Nanobody variants against the transcriptional regulator MntR

A glutamate at the end of a helix, just ahead of a short loop, marked the site studied on MntR, offering both its side chain and its backbone to a nanobody. All structures and changes in binding came from a computer model's assessment of predicted interfaces, and none was measured.

Target sequence: MSDGPESQADRFSKARSERASALLEDYTELIADLTDEHGEARLVDIARAMGIAHPTAAKAVSRLKREGLATSRPYRGVFLTEAGEAMAEKARIRHALVFDLLLAIGVPKEAAELDAEGIEHHVSDETLTAFEAFLRKG

Starting nanobody: QLQLVESGGGLVQAGGSLRLSCTASGSTSAMGWFRQGPGKEREFVAYILVESGGAYYADSVKGRFTISRDNAKNTLYLQMNSLKSEDTAVYYCAANPEGETEEELVWGKGTRVTVSS

The two are predicted to dock like this:
Amino acid sequence: MSDGPESQADRFSKARSERASALLEDYTELIADLTDEHGEARLVDIARAMGIAHPTAAKAVSRLKREGLATSRPYRGVFLTEAGEAMAEKARIRHALVFDLLLAIGVPKEAAELDAEGIEHHVSDETLTAFEAFLRKG
Amino acid sequence: QLQLVESGGGLVQAGGSLRLSCTASGSTSAMGWFRQGPGKEREFVAYILVESGGAYYADSVKGRFTISRDNAKNTLYLQMNSLKSEDTAVYYCAANPEGETEEELVWGKGTRVTVSS
Repeated sequence: MSDGPESQADRFSKARSERASALLEDYTELIADLTDEHGEARLVDIARAMGIAHPTAAKAVSRLKREGLATSRPYRGVFLTEAGEAMAEKARIRHALVFDLLLAIGVPKEAAELDAEGIEHHVSDETLTAFEAFLRKG
Repeated sequence: QLQLVESGGGLVQAGGSLRLSCTASGSTSAMGWFRQGPGKEREFVAYILVESGGAYYADSVKGRFTISRDNAKNTLYLQMNSLKSEDTAVYYCAANPEGETEEELVWGKGTRVTVSS
């Protein structure tokens, strides 16, 4: 609960950082999903799932590697580190919680899937806690 | 060369608290804590992204440990509450140097935590 406004530069910098973190979370979640479903996460599958060009997916994987969230080996695909697995799990939990809340308040399933993806990175930890408490009552 | 210096380890009774610190000599993009217990392999504890402050935890420490960072001091912290005997380990600070390299994590020398029953 900040009492005063931050500078405009501070707010823009924070927003850029939050979007960057959201993207890392999306990639780690996807890699975890592909690994669960297919036993491996190949760059081509990452690119296809994200709807992006192969070089764009390669840059994203390189960033995950620089951040210590993923590794890769020639001819084997992309693997999450323990830190990457923790990030993916947090993203999965947040996605599920937002999705379940949307269902509980009457959003049809197909819309809830799309809206959860669009909302989940903009929800504070305090709000997620409130969502979880609400769902436990029902 | 990025260098990491841990401090704050010691002897503490089960149920107690301890705060570890790690000061980095240069810019980092992410920092974390790992630990190695007697006869065990090194394991992940917690991780923080420097820019966003996003924090991530191993299941075994969720709710008991908090990772945080003081950007002005370039110092990483691990607040450990409700300590258990299984938390006994050498705790290592690790960091990714900021830059374009795909180099592996840089490690500190570790600080020993002993939790007595």

Residues were numbered sequentially along each chain. At the start, binder S29 hydrogen-bonded to that glutamate, target E67, while binder Y47 bonded to its backbone. Binder F44, L49 and Y56 lay against the target helix spanning E82 to K90. In CDR3, the third binding loop, N96 bonded to the backbone of target R66, and E102 formed a salt bridge with target K65.

(1) Swapping A55T near the end of CDR2 and T101K in CDR3 improved predicted binding over the start. Position 55 kept its backbone hydrogen bond to target K90, and position 101 lost a faint contact with target R66. These contacts did not explain the gain. Both swaps were carried forward.

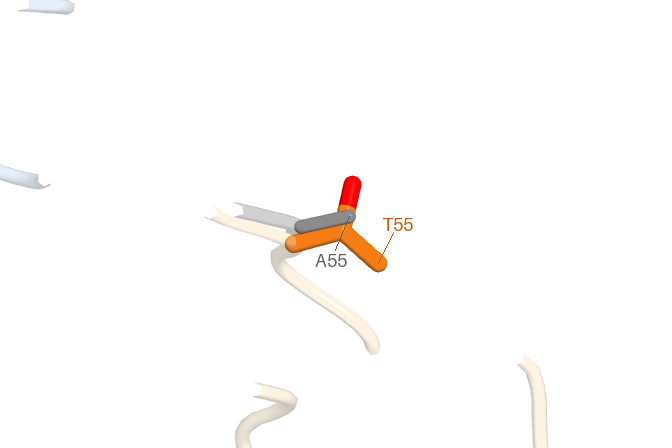
A55T, with the old side chain gray and the new one orange; target residues, blue in close-ups, were too distant to be drawn here. The close-ups each come from a single predicted structure, whose polar contacts are dashed; some don't hold up in repeat predictions, and the text doesn't count them.

(2) The CDR3 variant E100S, E102M was superior by the score and became the best design so far. E100 had only grazed target R66, whereas S100 made a backbone hydrogen bond to it. Position 102 traded packing against target K65 for a marginal contact with R66. Elsewhere, binder N96 gained packing with target R66, binder L105 met target G68, and binder E103 bonded to target S62. Removing two negative charges may have let the loop resettle, but neither swap could be credited alone.

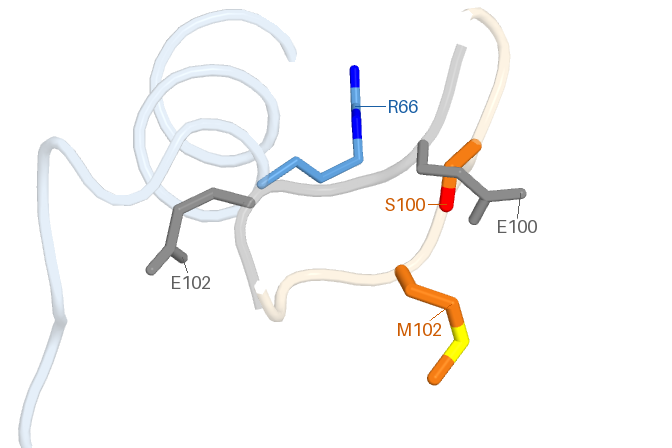
E100S and E102M beside target R66, with the old binder superposed on the new pose.

(3) Y47H at the start of CDR2, with L105N in CDR3, caused a large predicted loss. Y47 had bonded to the backbone of target E67 and rested against L69 and A83, while L105 had covered target G68. The variant could not be placed reliably, perhaps because the more polar replacements suited this nonpolar patch poorly.

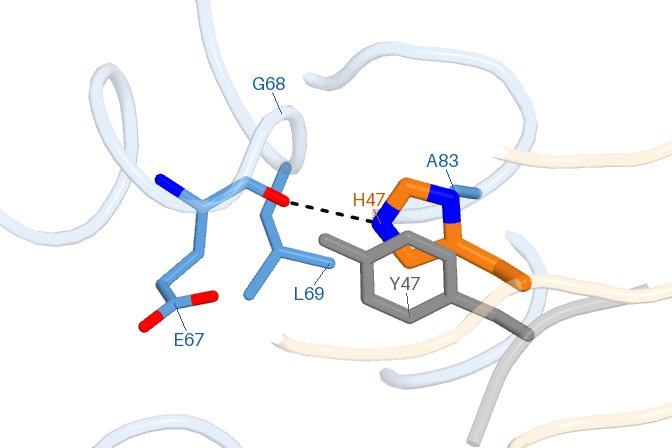
Y47H with target E67, G68, L69 and A83.

(4) K101L with M102D gave a poorer predicted binder than the best design so far. Both positions merely brushed target R66 before and after, so the contacts left the loss unexplained.

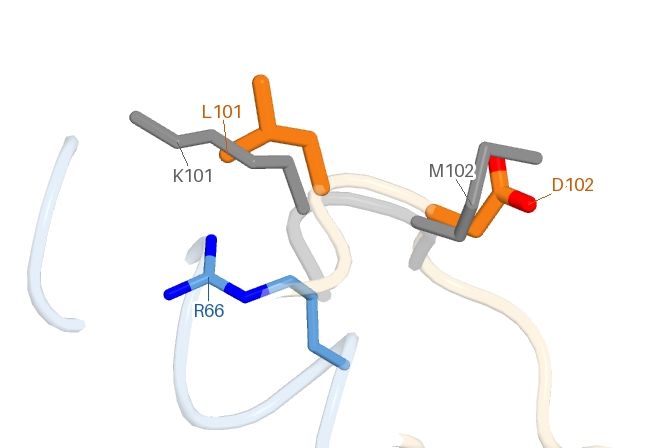
K101L and M102D near target R66.

(5) N96K with K101T, which restored the starting threonine, was favored by the calculation. N96 had packed against target R66 and E67 and hydrogen-bonded to E67. The longer K96 lost that bond but extended the packing to target G68, and its positive charge may have suited the neighboring glutamate. T101 made no lasting contact. Binder E103 left target S62 to pack against T71 and bond to the backbone of S72. Binder S29 lost its bond to target E67, and L105 its packing against target G68. Both swaps were kept, their contributions unresolved.

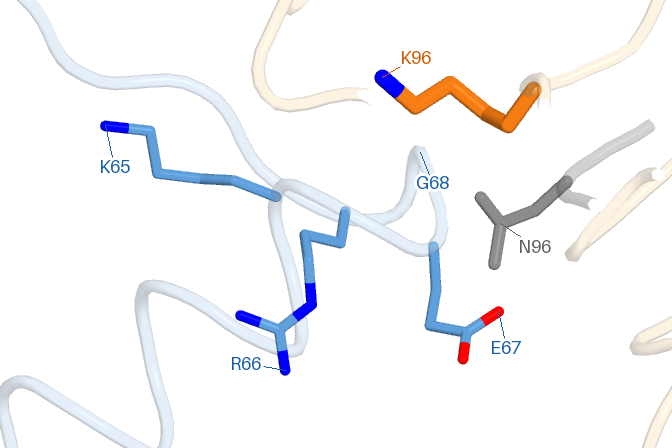
N96K with target K65, R66, E67 and G68.

(6) S100F with E103Y sharply reduced predicted binding relative to variant 5, now the best design so far. There, S100 only skimmed target R66, but E103 formed a salt bridge with target K65 besides contacting T71 and S72. No dependable pose emerged, though an uncharged tyrosine could not have kept that salt bridge.

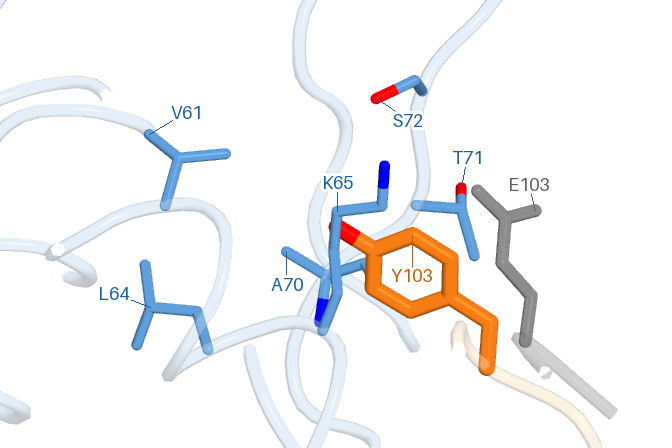
E103Y, overlaid on the earlier pose, near target K65, T71 and S72.

(7) The variant K96V, E103D was far inferior by the score. V96 scarcely reached target R66, E67 and G68, against which lysine had packed. D103 still lay against target K65 but lost the salt bridge and the contacts with T71 and S72. Aspartate retained the charge, suggesting that those contacts also required glutamate's length.

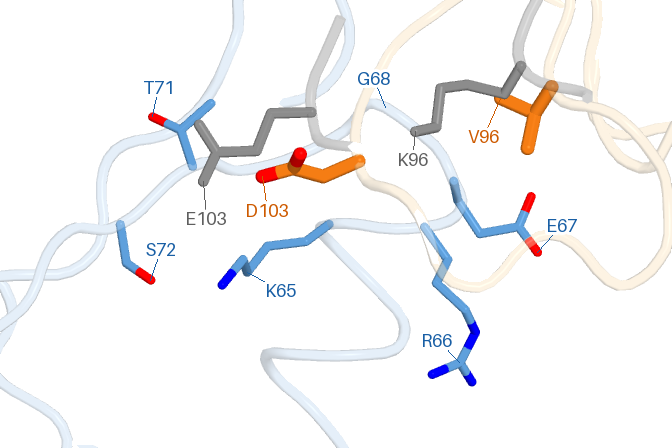
K96V and E103D with target K65 to G68, T71 and S72.

(8) K96H with S100Q was strongly disfavored by the calculation, and its pose was uncertain. S100 had little contact to lose, whereas a rigid, mostly neutral histidine may have been unable to follow lysine's path along target R66 to G68.

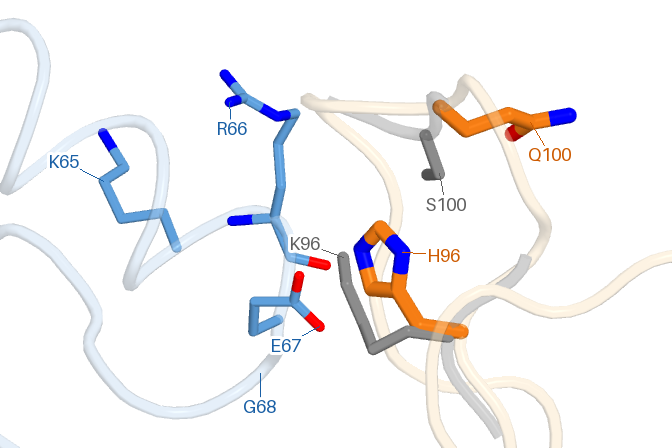
K96H and S100Q, overlaid on the earlier pose, beside target K65 to G68.

(9) A30Q in CDR1 and L49V in CDR2 produced a much poorer predicted binder. A30 had lightly touched target E67, and L49 had packed against target E67 and M87. Glutamine may have crowded the interface or valine fallen short, but no reliable pose was available to distinguish these explanations.

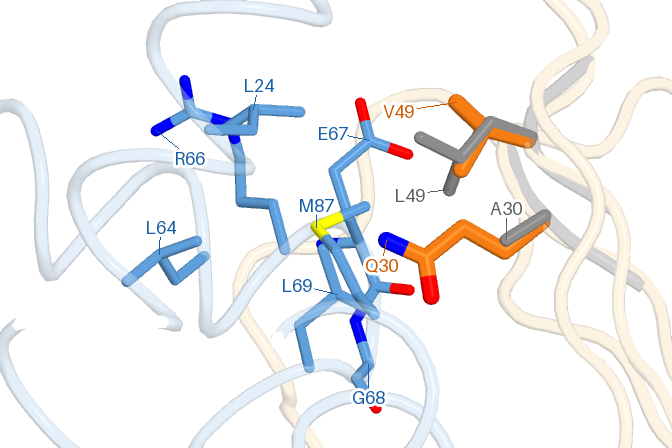
A30Q and L49V, overlaid on the earlier pose, near target L24, E67 and M87.

(10) Combining S29Y in CDR1 with K96V brought a large predicted loss. S29 had hydrogen-bonded to the backbone of target R66, against which K96 also packed. The new contacts were uncertain. Valine had shown little reach in variant 7, and the bulky tyrosine may have added a penalty.

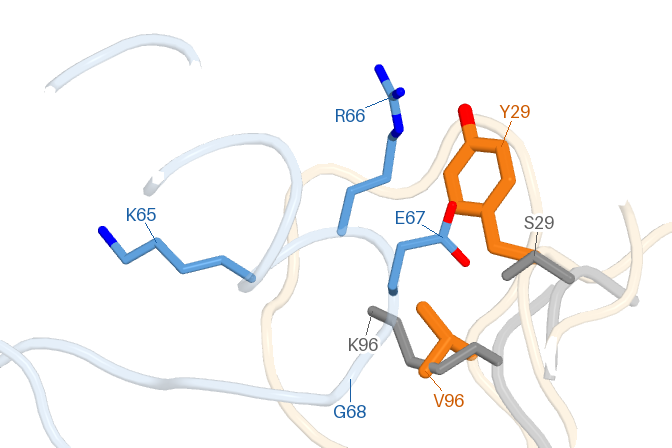
S29Y and K96V with target K65 to G68.

(11) With Y47F and S100R, predicted binding was greatly reduced, and the model settled on no clear pose. Phenylalanine kept the ring but lacked a hydroxyl to bond to the backbone of target E67. Arginine might also have been repelled by target R66, so the hydroxyl's role was not isolated.

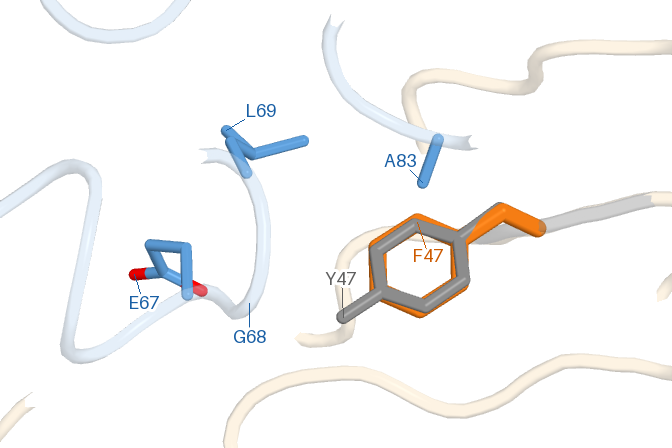
Y47F, overlaid on the earlier pose, with target E67, G68, L69 and A83.

(12) S29P with K96E was markedly inferior by the score and could not be positioned with confidence. Proline had no donor to replace serine's bond to the backbone of target R66. Glutamate reversed the charge beside target E67, plausibly causing repulsion.

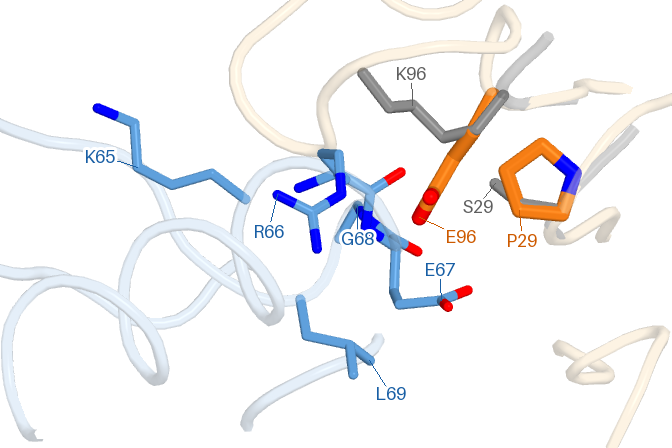
S29P and K96E, overlaid on the earlier pose, beside target K65 to L69.

(13) Y56D at the end of CDR2, with S100F, was heavily disfavored by the calculation. Y56 had hydrogen-bonded to target E25 while lying against A86, M87 and K90. Although the new pose was unresolved, aspartate would be expected to cover less of that helix and bring like charge toward E25.

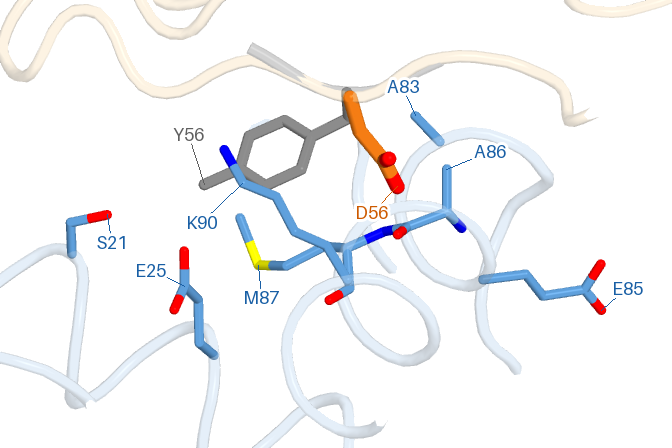
Y56D, overlaid on the earlier pose, with target E25, A86, M87 and K90.

(14) S29T with E103R yielded a far poorer predicted binder, with no trustworthy pose. Threonine retained a hydroxyl that might have bonded to target R66. The likelier cause was arginine, which replaced the salt-bridge partner of target K65 with a like charge.

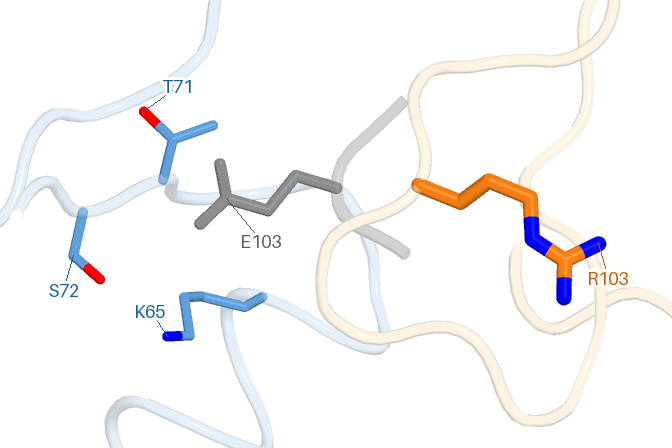
E103R with target K65, T71 and S72.

(15) Pairing Y56D with S100T led to a large predicted loss and an uncertain placement. The swap beside target R66 was milder than in variant 13, so the shared outcome pointed to the loss of Y56's packing and hydrogen bond, without isolating it.

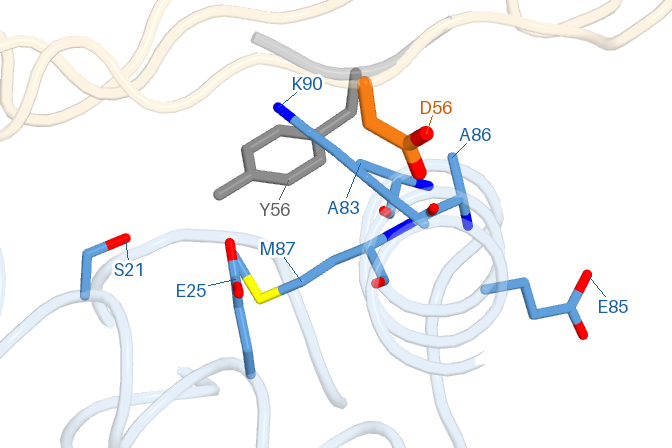
Y56D, superposed on the earlier pose, among target S21, E25, A86, M87 and K90.

(16) L49I with K96D greatly reduced predicted binding, leaving the new contacts undetermined. Isoleucine changed the branching of a side chain that had fitted against target E67 and M87. Aspartate shortened position 96 and, as in variant 12, may have been repelled by target E67.

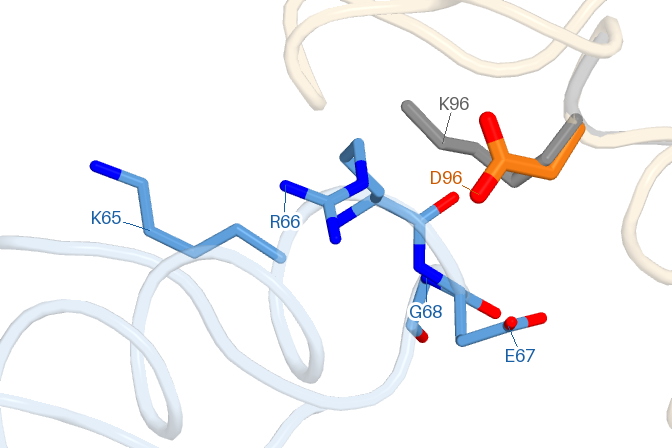
K96D, overlaid on the earlier pose, beside target K65 to G68.

Variant 5 was the best overall and a far better predicted binder than the start, with a confidently modelled interface. It carried A55T, N96K, E100S and E102M.

Final nanobody: QLQLVESGGGLVQAGGSLRLSCTASGSTSAMGWFRQGPGKEREFVAYILVESGGTYYADSVKGRFTISRDNAKNTLYLQMNSLKSEDTAVYYCAAKPEGSTMEELVWGKGTRVTVSS

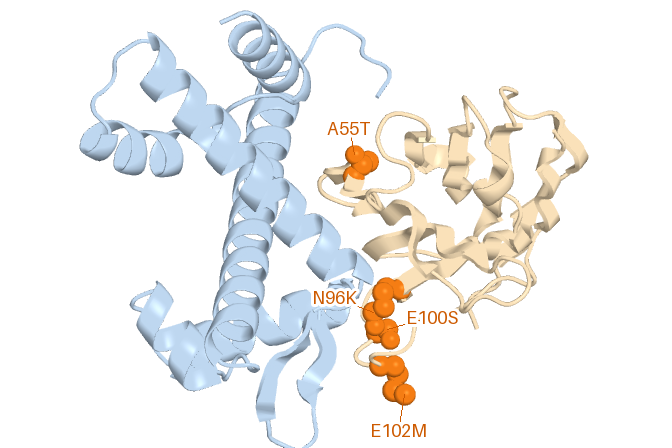
The final complex, with the target pale blue, the binder pale orange and side chains that differ from the start as orange spheres.

The predictions favored a binder that covered the target's E82 to K90 helix with aromatic F44 and Y56 and aliphatic L49. Tyrosine suited binder positions 47 and 56, combining packing with hydrogen bonds to the target's E67 backbone and E25, respectively. Along target R66 to G68, the preferred design had a small hydrogen-bond donor at binder position 29 and a long, positive side chain at 96. Glutamate at 103 had the charge and reach for target K65 and S72, while binder positions 100 to 102 made little direct contact. Because swaps came in pairs, these preferences remained inferences. The calculation disfavored variants that replaced either tyrosine, changed S29, A30 or L49, put a short, ringed or acidic side chain at 96, or shortened, neutralized or reversed the charge of E103.